The target is a bAvd-like domain-containing protein from the Parcubacteria group.

Target sequence: MAHKVCEFYKKIYLISPKIPKKDRFGIYLKIENICLEIINLVITASLETKNNKLPILNSARIKIEVLKRLIRIAYELNIIGKKYIILESDLQEISKMANGWIKYLR

Starting minibinder sequence: QDITVRLKFVTVDDGRFVVVEVRYRPKNKPNEERIGNLILKQQSDGVWQVYATPDSDEDLGLDITLDDAEALGRKVADGDVSFDAILRRLQ

A model of the two together, with the target as the first chain:
Amino acid sequence: MAHKVCEFYKKIYLISPKIPKKDRFGIYLKIENICLEIINLVITASLETKNNKLPILNSARIKIEVLKRLIRIAYELNIIGKKYIILESDLQEISKMANGWIKYLR
Amino acid sequence: QDITVRLKFVTVDDGRFVVVEVRYRPKNKPNEERIGNLILKQQSDGVWQVYATPDSDEDLGLDITLDDAEALGRKVADGDVSFDAILRRLQ
């Protein structure tokens, strides 16, 4: 899971220079920061004891849903183009991985 | 040398799409992982068309099957050539 979120961040990072300055340091900065927060939570969960993982992963799951919504908003504002399809496919996979990990821990 | 071709299905606003993801390491640059993504969109008759390439959002509208798209992905990885270069020759 952590590897997938890191690869998603790299895609977002490589798109950033092509985005106008106002959007790059507005909504896109928020997108990048939430992605880094998810990476932190996923790595923290991997290092925690089994009984402590679930609250951390639930926080990650919520931030993944916020990230999906922000990416959708960026698409609707024409900040990102057809690459939205790629990003949405990645976020669906990441969401499935998070939900699968949570189910395993229950 | 090590290549992966994956077809990832995505639905957006009732539109059906496939992302053809190609991951490979060129023989002459084995420390560089390359990723190419071809986007296909399904038409109302069920036929898939090239919707976007890695380098362009231009809608080529070129009909392609999923099997041919996957084979094209392997050709891109093996030949170290881009989707854009190959597909524009087919127009």
């Amino acid at each position: 899971m952590a590897h997938k979120v890191c690869e998603f961040y790299k895609k977002i990072y490589l798109i950033s220079p092509k985005i106008p300055k106002k959007d790059r340091f507005g909504i896109y900065l928020k997108i990048e920061n939430i992605c880094l927060e998810i990476i932190n939570l996923v790595i923290t969960a991997s290092l925690e004891t089994k009984n402590n993982k679930l609250p951390i992963l639930n926080s990650a799951r919520i931030k993944i849903e916020v990230l999906k919504r922000l990416i959708r908003i960026a698409y609707e504002l024409n900040i990102i183009g057809k690459k939205y399809i790629i990003l949405e496919s990645d976020l669906q996979e990441i969401s499935k991985m998070a939900n699968g990990w949570i189910k395993y821990l229950r | 040398q090590d290549i992966t071709v994956r077809l990832k299905f995505v639905t957006v606003d009732d539109g059906r799409f496939v992302v053809v993801e190609v991951r490979y390491r060129p023989k002459n640059k084995p420390n560089e992982e390359r990723i190419g993504n071809l986007i296909l969109k399904q038409q109302s008759d069920g036929v898939w068309q090239v919707y976007a390439t890695p380098d362009s959002d231009e809608d080529l509208g070129l009909d392609i099957t999923l099997d041919d798209a996957e084979a094209l992905g392997r050709k891109v990885a093996d030949g170290d050539v881009s989707f854009d270069a190959i597909l524009r020759r087919l127009q």

All structures and binding effects described here are computed, not measured.

## Candidate 1: D59T

Q: True or false: the D59T variant is predicted to bind better than the starting design.

A: False, it is predicted to do far worse. The binder's Asp59 sits in a loop and only grazes target Lys82, yet with threonine no reliable binding pose emerges. So faint a contact does not explain the loss, though the negative charge or the loop's shape may matter.

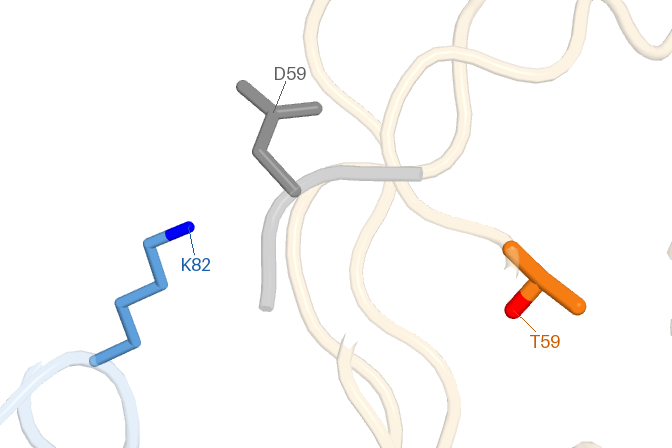
D59T beside target Lys82, overlaid on the earlier pose, with the old side chain gray, the new one orange and the target blue. Dashes in these pictures mark polar contacts in a single prediction; the text goes by what most predictions agree on, which may be fewer bonds.

## Candidate 2: F9Y, E21D, D57I

Q: Are F9Y, E21D and D57I together likely to harm binding?

A: Yes, they are predicted to be very harmful, leaving no dependable pose. The binder's Phe9 has no steady target contact, but its Glu21 forms a salt bridge with target Lys11, and its Asp57 hydrogen-bonds with target Lys82. Aspartate shortens the reach at 21, and isoleucine has no polar side chain to offer at 57. Either could hurt, but the effects cannot be separated.

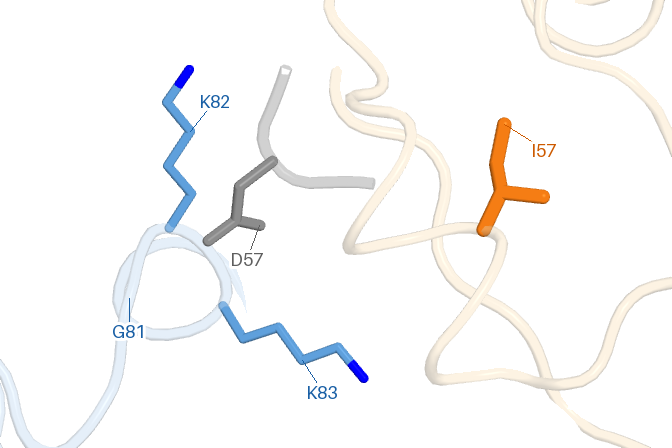
D57I, overlaid on the earlier pose, with target Gly81, Lys82 and Lys83.

## Candidate 3: N37M, I39Y, A52E

Q: Would the binder bind better or worse after N37M, I39Y and A52E?

A: Much worse, by prediction. In the binder's third strand, Asn37 rests on target Ile86, and Ile39 on Ile85 and Ile86. In the fourth, Ala52 lies against target Lys82. All the replacements are larger, so crowding may be why the variant finds no convincing pose.

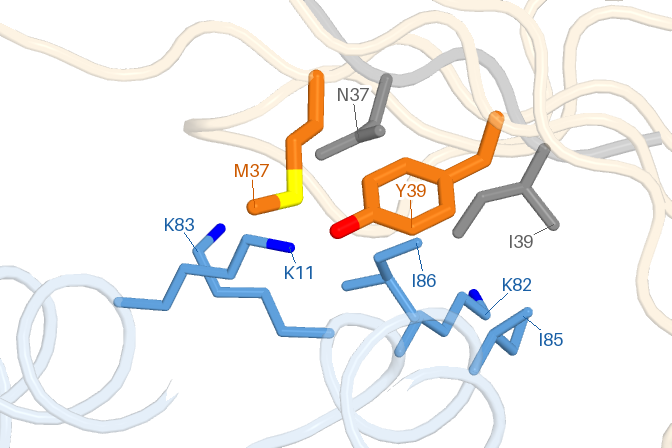
I39Y and N37M with target Lys11, Lys82, Lys83, Ile85 and Ile86.

## Candidate 4: D13P

Q: Can you tell me whether D13P improves or worsens predicted binding?

A: It improves it. The binder's loop residue Asp13 forms a salt bridge with target Arg72, whereas proline packs against that arginine. The binder's Asp14 gains a hydrogen bond to target Tyr84 and its Tyr51 meets target Ile85, while its Val10 and Val12 lose some packing. Proline restricts the backbone and may hold the loop in a favorable shape. D13P is carried forward.

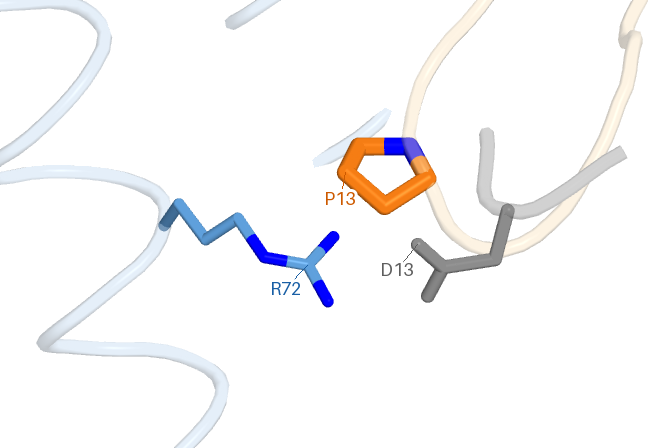
D13P next to target Arg72.

## Candidate 5: P13R

Q: Up, down, or flat: predicted binding after P13R?

A: Sharply down from the best design so far. The binder's Pro13 lies against target Arg72, and with arginine in its place the complex cannot be modelled with confidence. Repulsion between the positive charges and a floppier loop are both plausible causes.

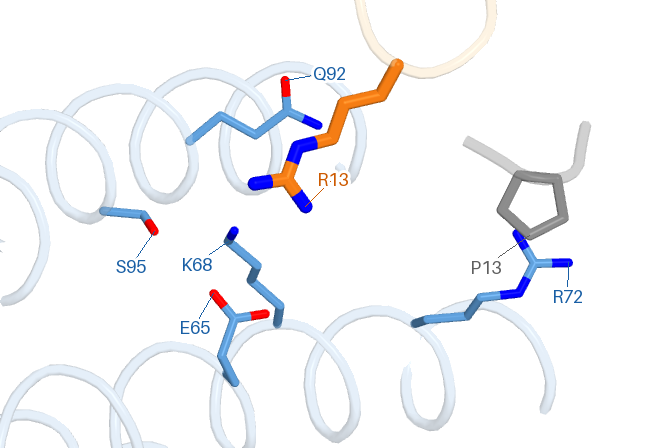
P13R, overlaid on the earlier pose, with target Glu65, Lys68, Arg72, Gln92 and Ser95.

## Candidate 6: V10H

Q: True or false: the V10H variant is expected to outperform the best design so far.

A: False, it is expected to underperform. In the binder's first strand, histidine touches the same target residues as Val10: Glu88, Ser89 and Gln92. However, the binder's Lys8 no longer packs on target Ser89, nor its Val19 on target Ile85. The larger, more polar ring may keep the sheet from settling against the target helix.

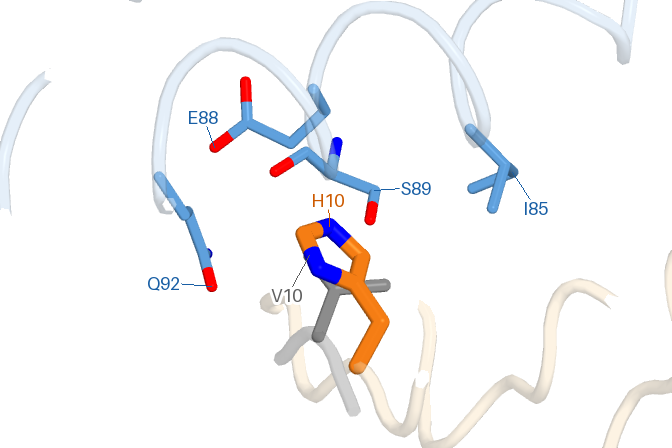
V10H with target Ile85, Glu88, Ser89 and Gln92.

## Candidate 7: D57Y

Q: Is D57Y likely to be harmful to binding?

A: Yes, the prediction is far worse, with no trustworthy pose. In the best design so far, the binder's Asp57 packs on target Lys82, hydrogen-bonds to it through the binder's backbone, and forms a salt bridge with target Lys83. Tyrosine removes the charge and adds bulk, which probably suits these lysines poorly.

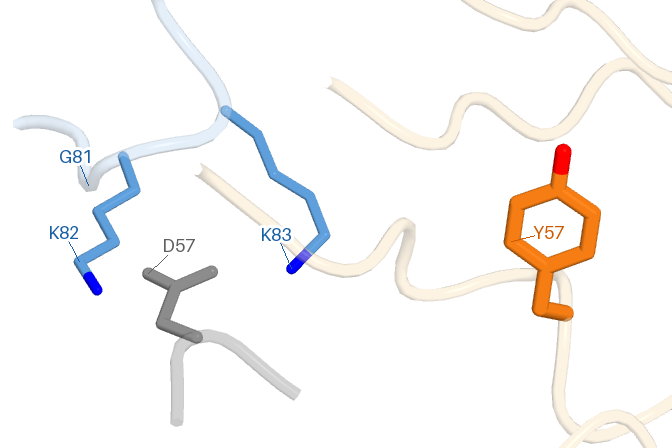
D57Y, overlaid on the earlier pose, with target Gly81, Lys82 and Lys83.

## Candidate 8: V10Q

Q: Would the binder be predicted to bind better or worse after V10Q?

A: Far worse. Unlike the binder's Val10, glutamine packs on target Ile85, but it loses Glu88 and Gln92 while keeping Ser89. The binder's Asp14 gains a hydrogen bond to target Tyr75, but its Lys8 comes close to the like-charged target Lys4. As with histidine, a longer polar side chain seems to fit less well than compact valine.

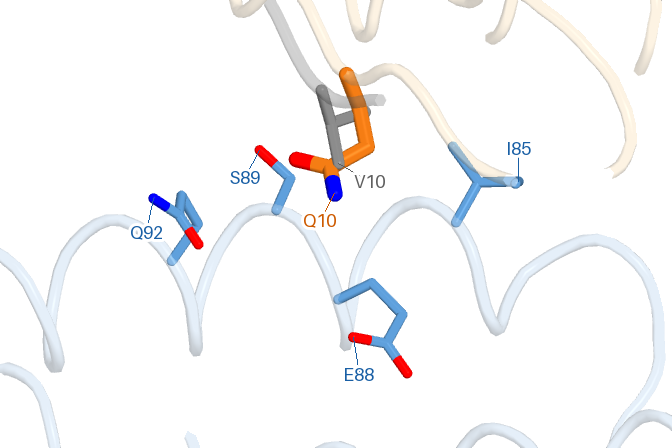
V10Q with target Ile85, Glu88, Ser89 and Gln92.

## Candidate 9: V12T

Q: Can you tell me whether V12T improves or worsens predicted binding?

A: Neither; it looks about neutral. The binder's Val12, in the first strand, only brushes target Arg72, Tyr84 and Glu88. Threonine, similar in shape but with a hydroxyl, packs on Tyr84 and hydrogen-bonds to it. Meanwhile the binder's Val10 loses its packing on Glu88, perhaps offsetting the gain. Valine stays.

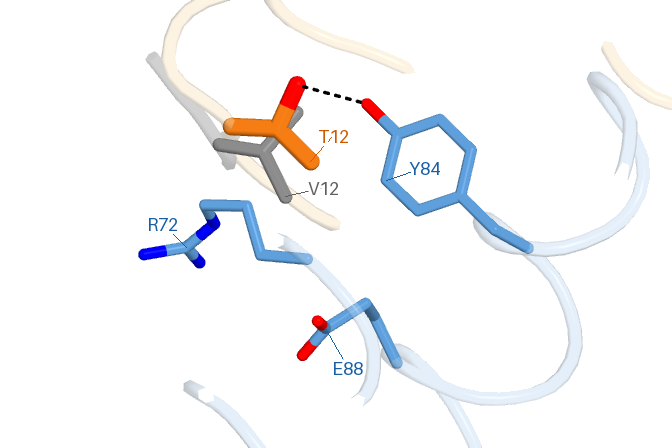
V12T with target Arg72, Tyr84 and Glu88.

## Candidate 10: F9Y

Q: Up, down, or flat: predicted binding after F9Y alone?

A: Up. Either ring at binder position 9 makes only glancing contact with target Gln92, so the benefit appears indirect. The binder's Val12 now packs on target Tyr84 and its Ala52 on target Lys82, while the Asp14 and Tyr51 contacts gained with D13P disappear. F9Y is kept, and its result here suggests that the other mutations were the trouble in candidate 2.

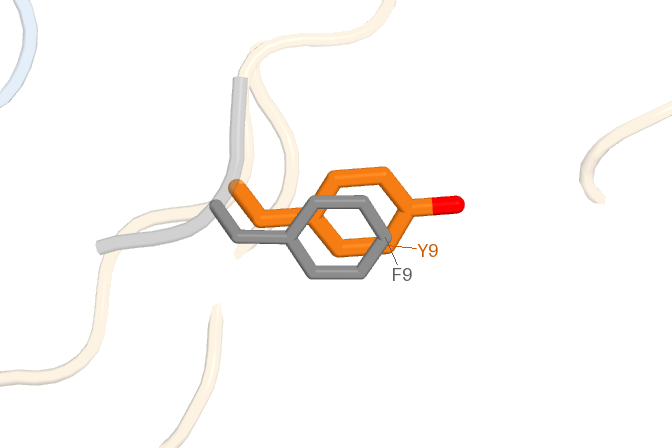
F9Y, with no target residue near enough to be drawn.

## Candidate 11: V10T, T11H, E58V

Q: True or false: combining V10T, T11H and E58V is predicted to beat the best design so far.

A: False, it is predicted to fall far behind. The binder's Thr10 hydrogen-bonds to target Ser89 but gives up valine's packing on Ile85 and Glu88. The backbone of its His11 hydrogen-bonds to target Gln92, while its loop position 58 only skims target Lys82 before and after. The new bonds may not repay the lost packing or charge, though no single mutation can be blamed.

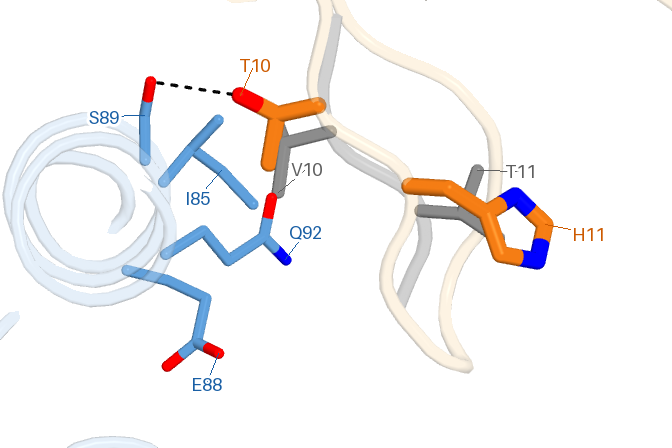
V10T and T11H with target Ile85, Glu88, Ser89 and Gln92.

## Candidate 12: F17S, I39S, D59N

Q: Are F17S, I39S and D59N together likely to harm binding?

A: Yes, severely, according to the prediction, and no credible pose remains. The binder's Phe17 covers target Ile85, and its Ile39 covers Ile85 and Ile86. Small polar serines probably leave this hydrophobic patch poorly buried. D59N also removes a charge near target Lys82, so the cause may be shared.

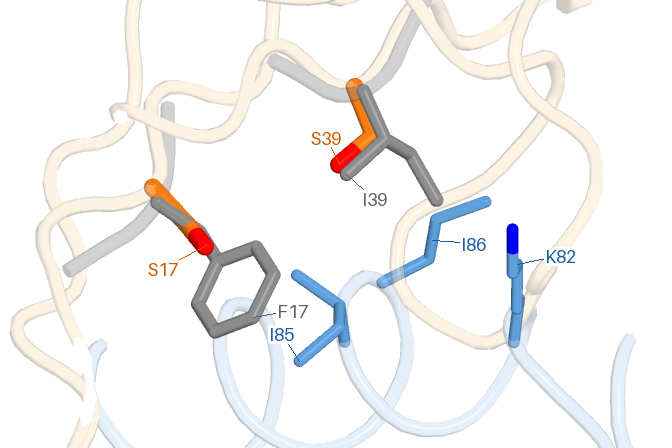
I39S and F17S, overlaid on the earlier pose, with target Lys82, Ile85 and Ile86.

## Candidate 13: K8L

Q: Would the binder bind better or worse after K8L?

A: Far worse, it is predicted. The binder's Lys8 reaches from the first strand to form salt bridges with target Asp90 and Glu93 and a hydrogen bond with Ser89. Leucine can make none of these, and its pose is uncertain. Those interactions apparently outweigh any repulsion from nearby target Lys4.

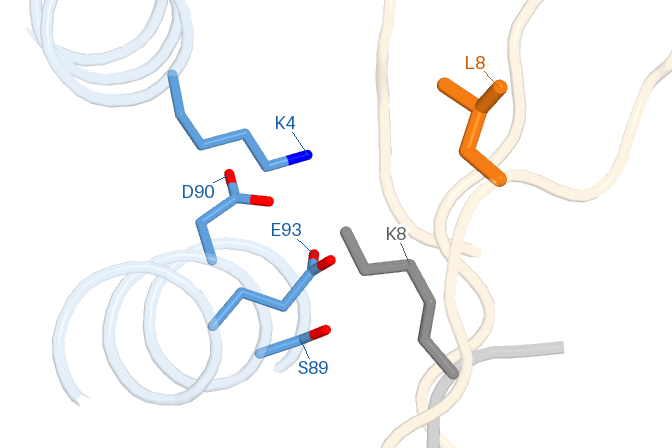
K8L, overlaid on the earlier pose, with target Lys4, Ser89, Asp90 and Glu93.

## Candidate 14: T65S

Q: Can you tell me whether T65S improves or worsens predicted binding?

A: It worsens it greatly. Neither threonine nor serine at this binder loop position keeps a steady contact with the target, so the contacts offer no explanation. The lost methyl group might matter to the binder's own structure.

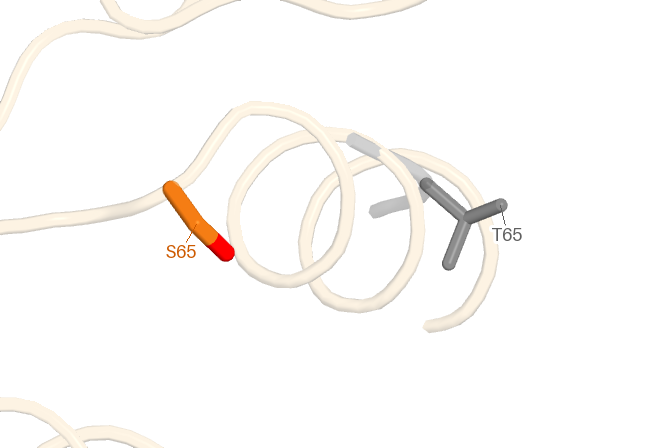
T65S, with the old binder overlaid on the new pose and no target residue near enough to be drawn.

## Candidate 15: P13V, D57T, D59E

Q: Up, down, or flat: predicted binding after P13V, D57T and D59E?

A: Far down, with no well-defined pose. The binder loses the proline that packs on target Arg72 and the aspartate at 57 that lies against target Lys82, while position 59 keeps its charge but lengthens. Each position has also fared badly with a different single mutation, so any of them could contribute.

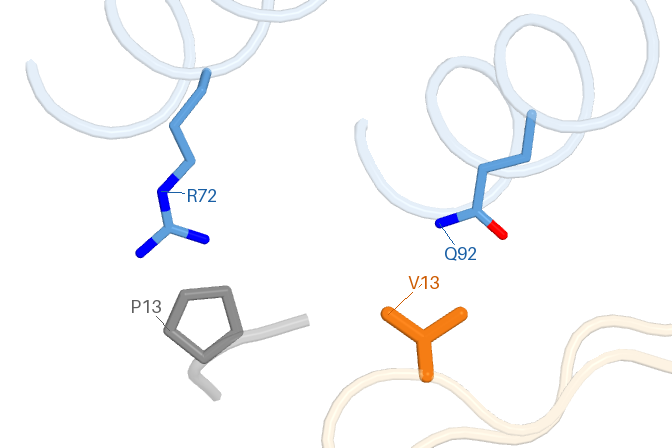
P13V, overlaid on the earlier pose, with target Arg72 and Gln92.

## Candidate 16: Q1S, D14E, N37S

Q: True or false: a variant with Q1S, D14E and N37S is expected to outperform the best design so far.

A: True, it is expected to bind better, and all three mutations are kept. Binder position 1 has no steady target contact either way. The binder's Glu14 keeps the salt bridge that Asp14 now makes with target Arg72, and its Ser37 packs on target Ile86 as asparagine does. Longer reach at 14 or less bulk at 37 may help, but these unchanged contacts do not settle it.

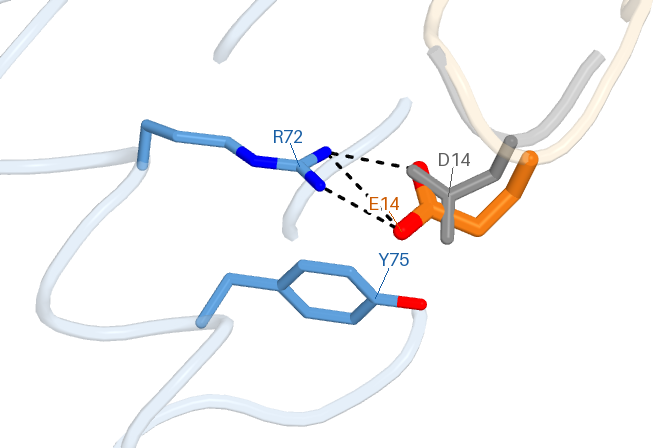
D14E with target Arg72 and Tyr75.

## What the target wants

The best design overall is candidate 16, carrying Q1S, F9Y, D13P, D14E and N37S. It is predicted to bind far better than the starting design, with a confidently modelled interface.

Final sequence: SDITVRLKYVTVPEGRFVVVEVRYRPKNKPNEERIGSLILKQQSDGVWQVYATPDSDEDLGLDITLDDAEALGRKVADGDVSFDAILRRLQ

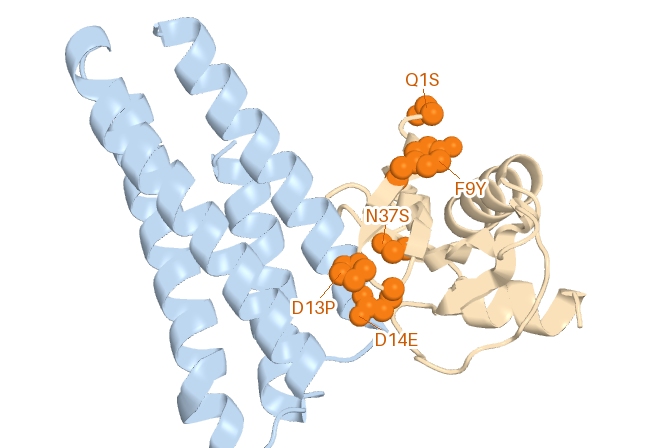
The final complex, with the target pale blue, the binder pale orange and the side chains that differ from the start as orange spheres.

The predictions favor a binder sheet that covers target Ile85 and Ile86 with hydrophobic side chains, here Phe17, Val19 and Ile39, with small Ser37 alongside. They favor compact valine at binder position 10, against target Glu88 and Ser89. Binder position 12, by target Tyr84, accepts valine or threonine, and tyrosine is preferred to phenylalanine at 9.

Around this core, the modelled interface pairs opposite charges. The binder's Lys8 meets target Asp90 and Glu93, its Arg6 meets target Glu93, and its Arg23 meets target Glu7. Target Arg72 is well served by the binder's Pro13 with an acidic residue at 14. Target Lys82 is held by the binder's Tyr51, Ala52 and Asp57.

The predictions argue against polar replacements at binder position 10, arginine at 13, and giving up Lys8 or Asp57. Less certainly, they discourage enlarging or stripping back the side chains over the target's isoleucines. They also favor keeping the binder's Asp59 and Thr65, although these have little or no contact with the target.